A nanobody against the GST C-terminal domain of rice IN2-1 homolog B

The surface this binder covers is built mostly from helices, with a short stretch of loop. It belongs to the GST C-terminal domain of Protein IN2-1 homolog B from Oryza sativa subsp. japonica. Structures and binding outcomes alike are computer predictions, not measurements.

Target sequence: DSEKQQFAEELLAYTDAFNKASYSSIVAKGDVCDEAVAALDKIEAALSKFNDGPFFLGQFSLVDIAYVPFIERFQIFFSGIKNYDITKGRPNLQKFIEEVNKIHAYTETKQDPQFLLEHTKKRL

Starting nanobody (VHH, 122 residues): DVQLVESGGGSVQAGGSLRLSCAASGRTDSINIMAWFRQAPGKEREFVVAILLETGLTSYADSVKGRFTISVDNAKDTVYLQMNSLKPEDTAVYYCAAIQLFSGDQPRRFYWGLGTQVTVSS

The two are predicted to dock like this:
């Protein structure tokens, strides 16, 4: 309870640094940079903090929602631009992505508002 | 610079339904996540549900799964919470929240509404 709440606040605050390190590496010339690797390793480690599920707090929470748009984009961008698989050597991150994709498929099947998708694309 | 106005709260008997609304105005184009939180008397504010506007991905607290549904009105920057099969334990002030994630030179921001009371009597 209190431990999960404190960790959630730390992770939400860390989104800024994670996103900056990753995006900077994607747009820079050359191979993936050390700062991005360290940021990915940090969230890999964070995913092991609790053992009652595959998500950042174990159970699916707001923290996961905050990270998903960036993790999904970075998986695509690192693979396509840097030939770097962010899940290789990171089994917790691999599992996180797999479990989130199950939720995406369910959500899209149940709720598929065209305006929401168009609105979301503008915010990227 | 984002304002959130909740409505739809009220009193209902156990087993009943209510639909809350949250109208967002101002610079809403930077908002990534809309969420509902609630605070019961004598308890800390707790998470109820969030939706990632980009994809429709949702996360519900276990206590409300299957009973509550979040949705978005594509014409009005309005988020709804449909609450079915209400229980006395759902009695709380419900707060709408909007979250702007980091966007380069803009820090993460968390916006709150003033809340709307929901009372469920047995």
């Amino acid at each position: 309870d209190s431990e999960k709440q404190q960790f959630a606040e730390e992770l939400l605050a860390y989104t800024d640094a994670f996103n900056k390190a990753s995006y900077s590496s994607i747009v820079a010339k050359g191979d993936v940079c050390d700062e991005a690797v360290a940021a990915l390793d940090k969230i890999e480690a964070a995913l092991s903090k609790f053992n009652d599920g595959p998500f950042f707090l174990g159970q699916f929470s707001l923290v996961d929602i905050a990270y998903v748009p960036f993790i999904e984009r970075f998986q695509i961008f690192f693979s396509g631009i840097k030939n770097y698989d962010i899940t290789k050597g990171r089994p917790n991150l691999q599992k996180f992505i797999e479990e989130v994709n199950k939720i995406h498929a369910y959500t899209e099947t149940k709720q598929d508002p065209q305006f929401l998708l168009e609105h979301t694309k503008k915010r990227l | 610079d984002v304002q959130l106005v909740e409505s739809g709260g009220g009193s209902v008997q156990a087993g009943g339904s209510l639909r809350l609304s949250c109208a967002a105005s101002g610079r809403t184009d930077s908002i990534n996540i809309m969420a509902w939180f609630r605070q019961a008397p004598g308890k800390e504010r707790e998470f109820v549900v969030a939706i990632l506007l980009e994809t429709g991905l949702t996360s519900y607290a276990d206590s409300v799964k299957g009973r509550f549904t979040i949705s978005v009105d594509n014409a009005k920057d309005t988020v709804y919470l449909q609450m079915n099969s209400l229980k006395p334990e759902d009695t709380a002030v419900y707060y709408c929240a909007a979250i702007q994630l980091f966007s380069g030179d803009q820090p993460r921001r968390f916006y709150w509404g003033l809340g709307t009371q929901v009372t469920v009597s047995s």

Numbering runs sequentially along each chain and follows no antibody scheme. Each step mutates the baseline, meaning the best design so far, and is compared with it.

Step 1 changes the binder's leucine 53 to serine in CDR2 and phenylalanine 102 to arginine in CDR3. The starting design has no reliable placement on the target, so neither old residue has known partners. The variant is predicted to bind more weakly than the baseline. Its placement is also uncertain, leaving no contacts to explain the loss, and both mutations are dropped.

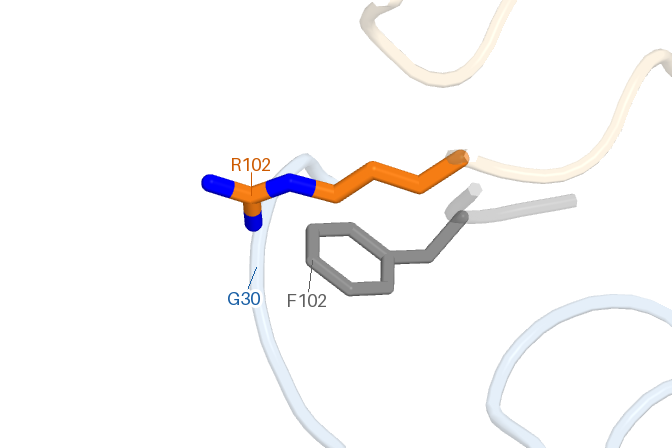
Phenylalanine 102 to arginine with target Gly30, showing the old side chain in gray, the new one in orange and the target in blue. Dashes in these pictures mark polar contacts in a single prediction; the text counts only contacts that most of the models share.

Step 2 changes isoleucine 33 to alanine in CDR1 and glutamate 54 to arginine in CDR2, again with no known contacts beforehand. Predicted affinity turns out lower. The pair trims a hydrophobic side chain and reverses a charge, but without a dependable structure neither can be singled out. Neither is kept.

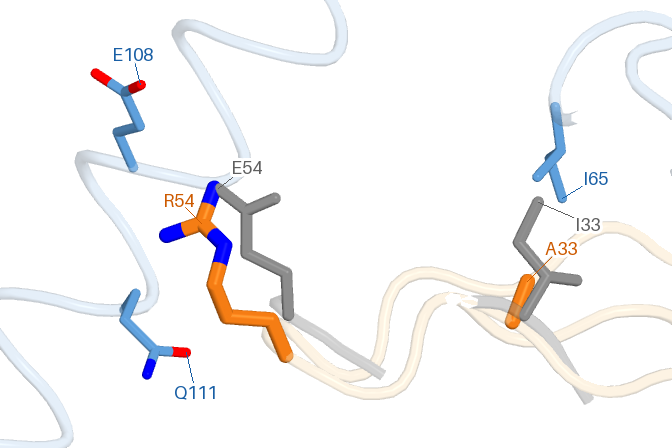
Glutamate 54 to arginine and isoleucine 33 to alanine, with target Ile65, Glu108 and Gln111.

Step 3 changes serine 30 to aspartate in CDR1 and leucine 57 to phenylalanine in CDR2, whose partners are likewise undefined. The binder is expected to hold the target more loosely than the baseline does. Neither the added charge nor the larger ring can be located reliably against the target, and the baseline stands.

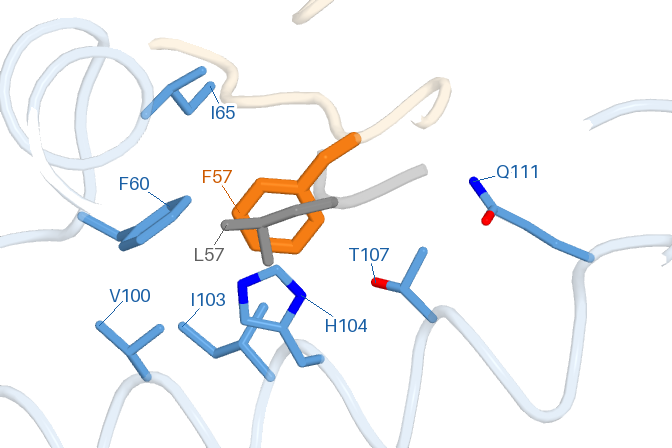
Leucine 57 to phenylalanine, with target residues including Phe60, Ile65 and Ile103.

Step 4 changes leucine 52 to isoleucine in CDR2 and isoleucine 99 to proline in CDR3, neither with established contacts. The pair is predicted to destabilize the complex. Proline restricts the backbone and might distort the base of CDR3, though there is no trustworthy pose to confirm this. Both mutations are discarded.

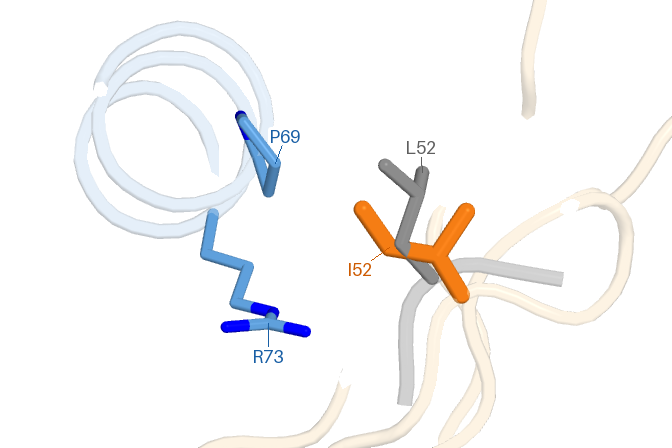
Leucine 52 to isoleucine, with target Pro69 and Arg73.

Step 5 changes only leucine 101 to phenylalanine, at a CDR3 position whose partners are still unknown. The call is that predicted binding is down. The placement stays unresolved, but a single mutation does suggest that leucine suits this position better than a bulkier aromatic ring. Leu101 stays.

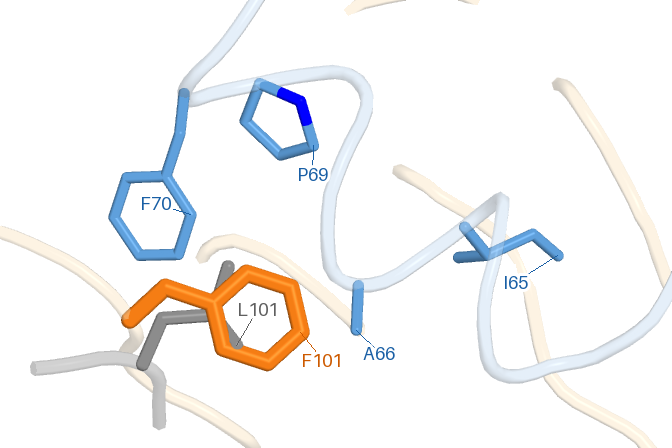
Leucine 101 to phenylalanine, with target Ile65, Ala66, Pro69 and Phe70.

Step 6 changes threonine 58 to methionine in CDR2, also without defined contacts. Variant and baseline are predicted to bind about the same. The longer, less polar side chain brings no settled pose, and the starting design remains the baseline.

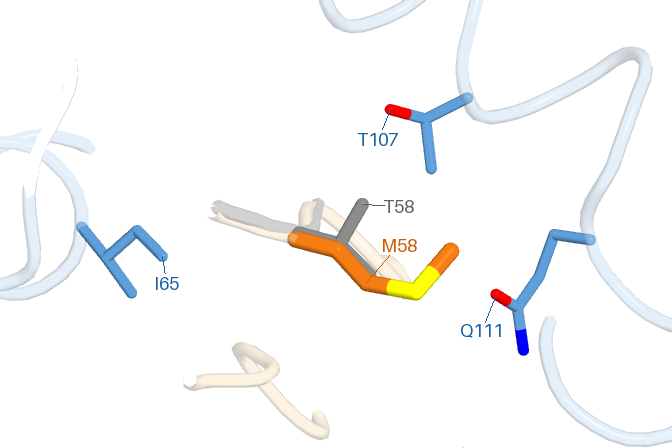
Threonine 58 to methionine, with target Ile65, Thr107 and Gln111.

Step 7 changes glutamine 100 to arginine and phenylalanine 102 to tryptophan, both in CDR3 and neither with known partners. Predicted affinity turns out far higher, and the binder now takes a definite position. Trp102 lies against target Asp16, Asn19, Lys20 and Tyr23, while Arg100 makes no lasting contact. The broad indole ring, spanning neighboring turns of a helix, is the likelier cause, although the two mutations are not tested apart. Both enter the new baseline.

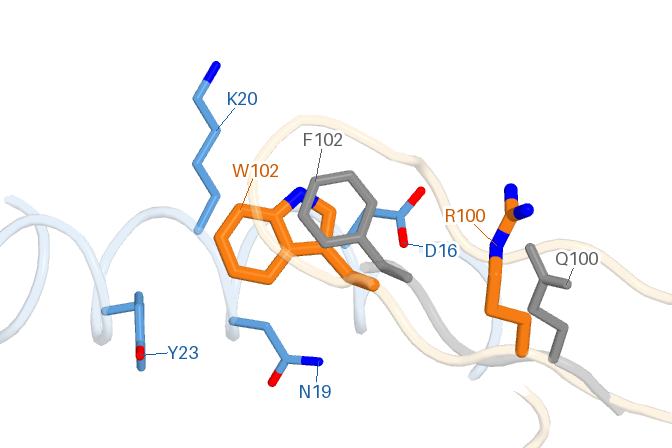
Phenylalanine 102 to tryptophan and glutamine 100 to arginine, with target Asp16, Asn19, Lys20 and Tyr23.

Step 8 changes threonine 55 to lysine and leucine 57 to tryptophan in CDR2. Thr55 has no consistent partner, whereas Leu57 nestles among target Phe60, Ile65, Val68 and Ile103. The modelled binder holds on far more loosely than the baseline and loses its defined placement. Tryptophan may be too large for a hydrophobic patch that accommodates leucine, though the lysine could contribute. Both are dropped.

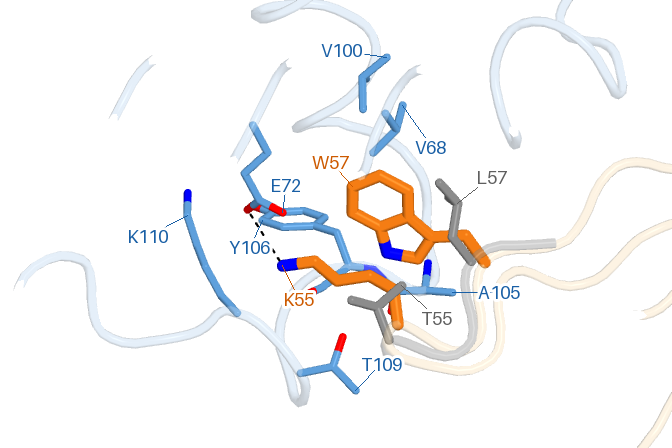
Leucine 57 to tryptophan and threonine 55 to lysine, with target residues including Val68, Glu72 and Tyr106.

Step 9 changes glutamate 54 to aspartate in CDR2 and leucine 101 to phenylalanine in CDR3. Glu54 forms a salt bridge with target Arg73, and Leu101 rests on target Ala66 and Phe70. The pair is predicted to destabilize the complex greatly, and no reliable pose remains. Aspartate keeps the charge but may be too short to reach Arg73, while phenylalanine, already unfavorable alone in step 5, may crowd its site. The baseline is unchanged.

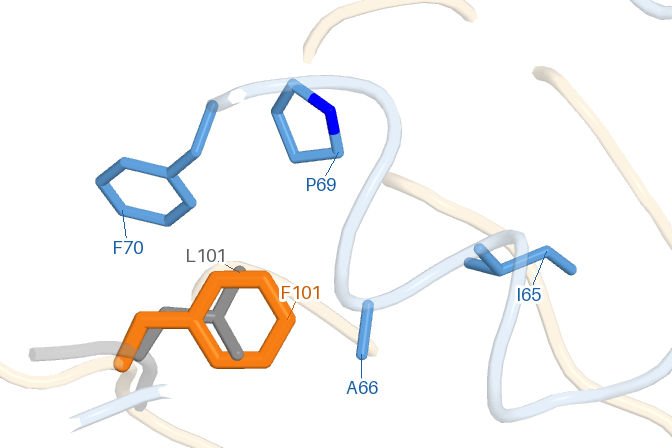
Leucine 101 to phenylalanine overlaid on the baseline pose, with target Ile65, Ala66, Pro69 and Phe70.

Step 10 changes arginine 108 to methionine in CDR3. Arg108 leans on target Leu12 and hydrogen bonds to that residue's backbone, while its own backbone bonds to target Asp16. Here the call is that predicted binding is up. Met108 keeps the Leu12 packing and the backbone bond to Asp16, giving up the hydrogen bond to Leu12. A flexible nonpolar chain probably covers the leucine without the cost of drawing a charge out of water. Met108 is carried forward.

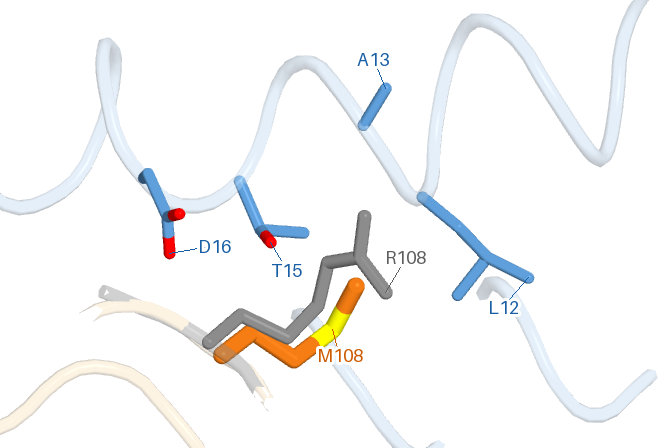
Arginine 108 to methionine, with target Leu12, Ala13, Thr15 and Asp16.

Step 11 changes tryptophan 102 to asparagine and methionine 108 to lysine in CDR3. Trp102 covers target Asp16, Asn19, Lys20 and Tyr23, and Met108 contacts target Leu12 and Asp16. The variant is predicted to bind far more weakly than the baseline. In a shifted pose, Asn102 hydrogen bonds to target Asp16 and the Thr15 backbone and touches Asp16, Asn19 and Phe70, but loses Lys20 and Tyr23. Lys108 makes the contacts arginine once did. The new hydrogen bonds apparently cannot offset a lost ring and a restored charge, and neither mutation is kept.

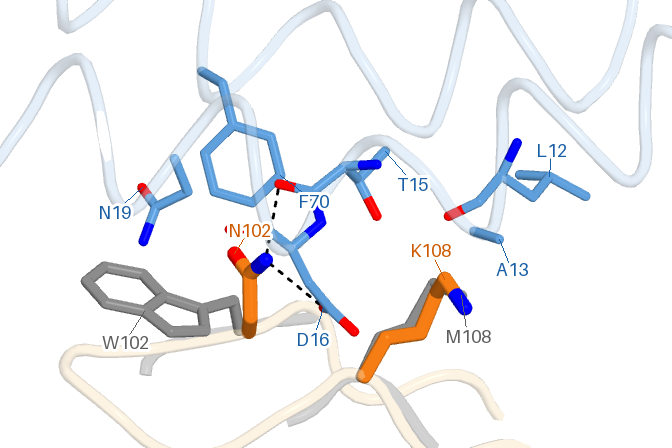
Tryptophan 102 to asparagine and methionine 108 to lysine, with target residues including Leu12, Thr15, Asp16, Asn19 and Phe70.

Step 12 changes threonine 58 to tryptophan in CDR2 and methionine 108 to threonine in CDR3. Thr58 only grazes target Phe60 and Ile65, while Met108 covers target Leu12 and bonds through its backbone to Asp16. Computed affinity turns out lower. The pose moves, yet Trp58 still only brushes the same residues. Thr108 adds a hydrogen bond to Asp16 but no longer reaches Leu12. That lost packing plausibly matters, although the tryptophan cannot be ruled out. Both are discarded.

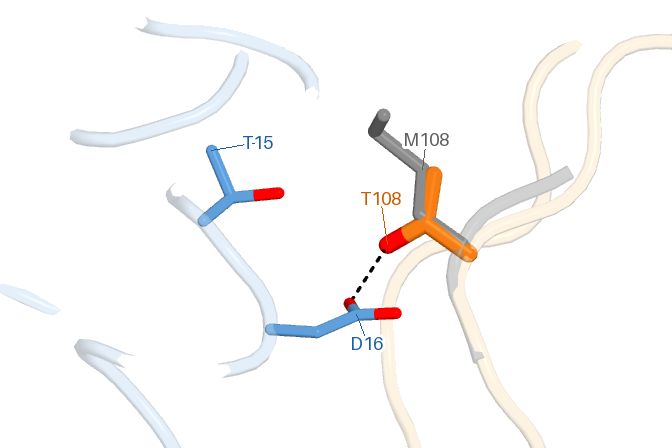
Methionine 108 to threonine, with target Thr15 and Asp16.

Step 13 changes leucine 57 to phenylalanine in CDR2 and tryptophan 102 to valine in CDR3. Leu57 sits against target Phe60, Val68 and Ile103, and Trp102 against target Asp16, Asn19, Lys20 and Tyr23. The binder is expected to hold on far more loosely, and it can no longer be placed with confidence. Phenylalanine may overfill one site while valine leaves the other uncovered, in line with the earlier paired mutations at these positions. The baseline stands.

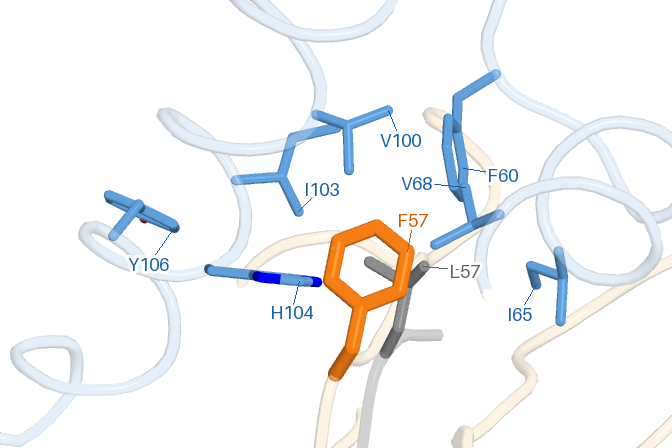
Leucine 57 to phenylalanine, with target residues including Phe60, Ile65, Val68 and Ile103.

Step 14 changes glycine 56 to arginine in CDR2 and glutamine 106 to arginine in CDR3. Neither old residue touches the target consistently. The pair is predicted to stabilize the complex. The pose shifts, but neither arginine finds a steady partner, so contacts do not explain the gain. Altered loop shape or longer-range attraction to acidic target residues is possible. Both mutations join the baseline.

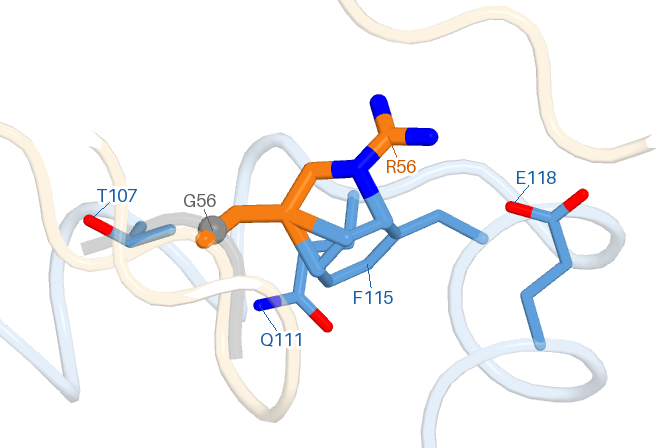
Glycine 56 to arginine, with target Thr107, Gln111, Phe115 and Glu118.

Step 15 changes serine 59 to tyrosine in CDR2. Ser59 hydrogen bonds to the backbone of target Phe60 and fits against Phe60, Ser61 and Ile65. The call is that predicted binding is sharply down, with no dependable pose left. Tyrosine also carries a hydroxyl, but its ring probably holds that group too far out and crowds the target loop. Ser59 stays.

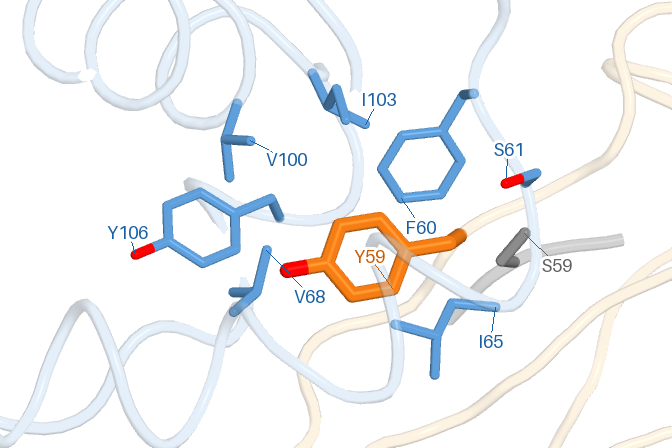
Serine 59 to tyrosine, with target residues including Phe60, Ser61 and Ile65.

The best design overall comes from step 14. It carries glycine 56 to arginine, glutamine 100 to arginine, phenylalanine 102 to tryptophan, glutamine 106 to arginine and arginine 108 to methionine. It is predicted to bind far better than the start, with moderate confidence in the modelled interface.

Final sequence: DVQLVESGGGSVQAGGSLRLSCAASGRTDSINIMAWFRQAPGKEREFVVAILLETRLTSYADSVKGRFTISVDNAKDTVYLQMNSLKPEDTAVYYCAAIRLWSGDRPMRFYWGLGTQVTVSS

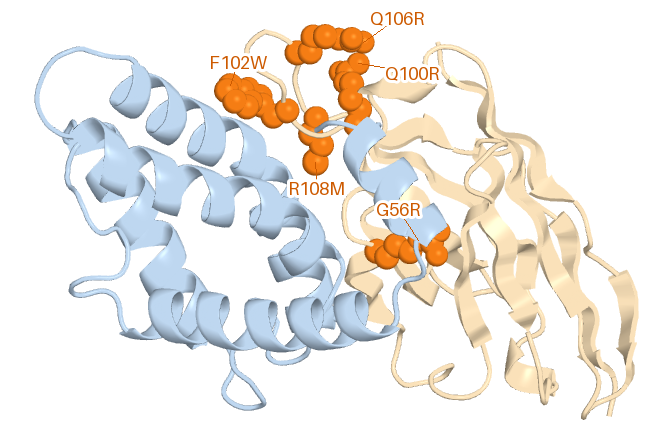
The whole final complex, with the target in pale blue, the binder in pale orange and side chains that differ from the start as orange spheres.

Against this target, the predictions favor broad packing along the helix running through Leu12 to Tyr23. Binder position 102 does best with tryptophan, which in the final design also reaches target Phe70, and position 108 with a long, uncharged side chain such as methionine against target Leu12. Arginines at binder positions 56, 100 and 106 accompany predicted gains but have no clear contact role.

On the neighboring hydrophobic surface, the predictions favor leucine at binder position 57, against target Phe60, Ile65, Val68 and Ile103, and at 101, against target Ala66 and Phe70. They also favor keeping a small hydrogen-bonding serine at 59 and a glutamate at 54 that reaches target Arg73. The rest of the modelled interface is less tested: binder Phe37, Phe47, Ile99 and Phe110 gather around target Leu62, binder Ile33 meets target Ile65 and Ala66, binder Leu52 meets target Pro69, and framework Glu44 hydrogen bonds to target Gln5.

The predictions argue against aromatic bulk at binder positions 59 and 101, and probably at 57, where the evidence comes only from paired mutations. They also disfavor trading the packing at 102 and 108 for extra hydrogen bonds.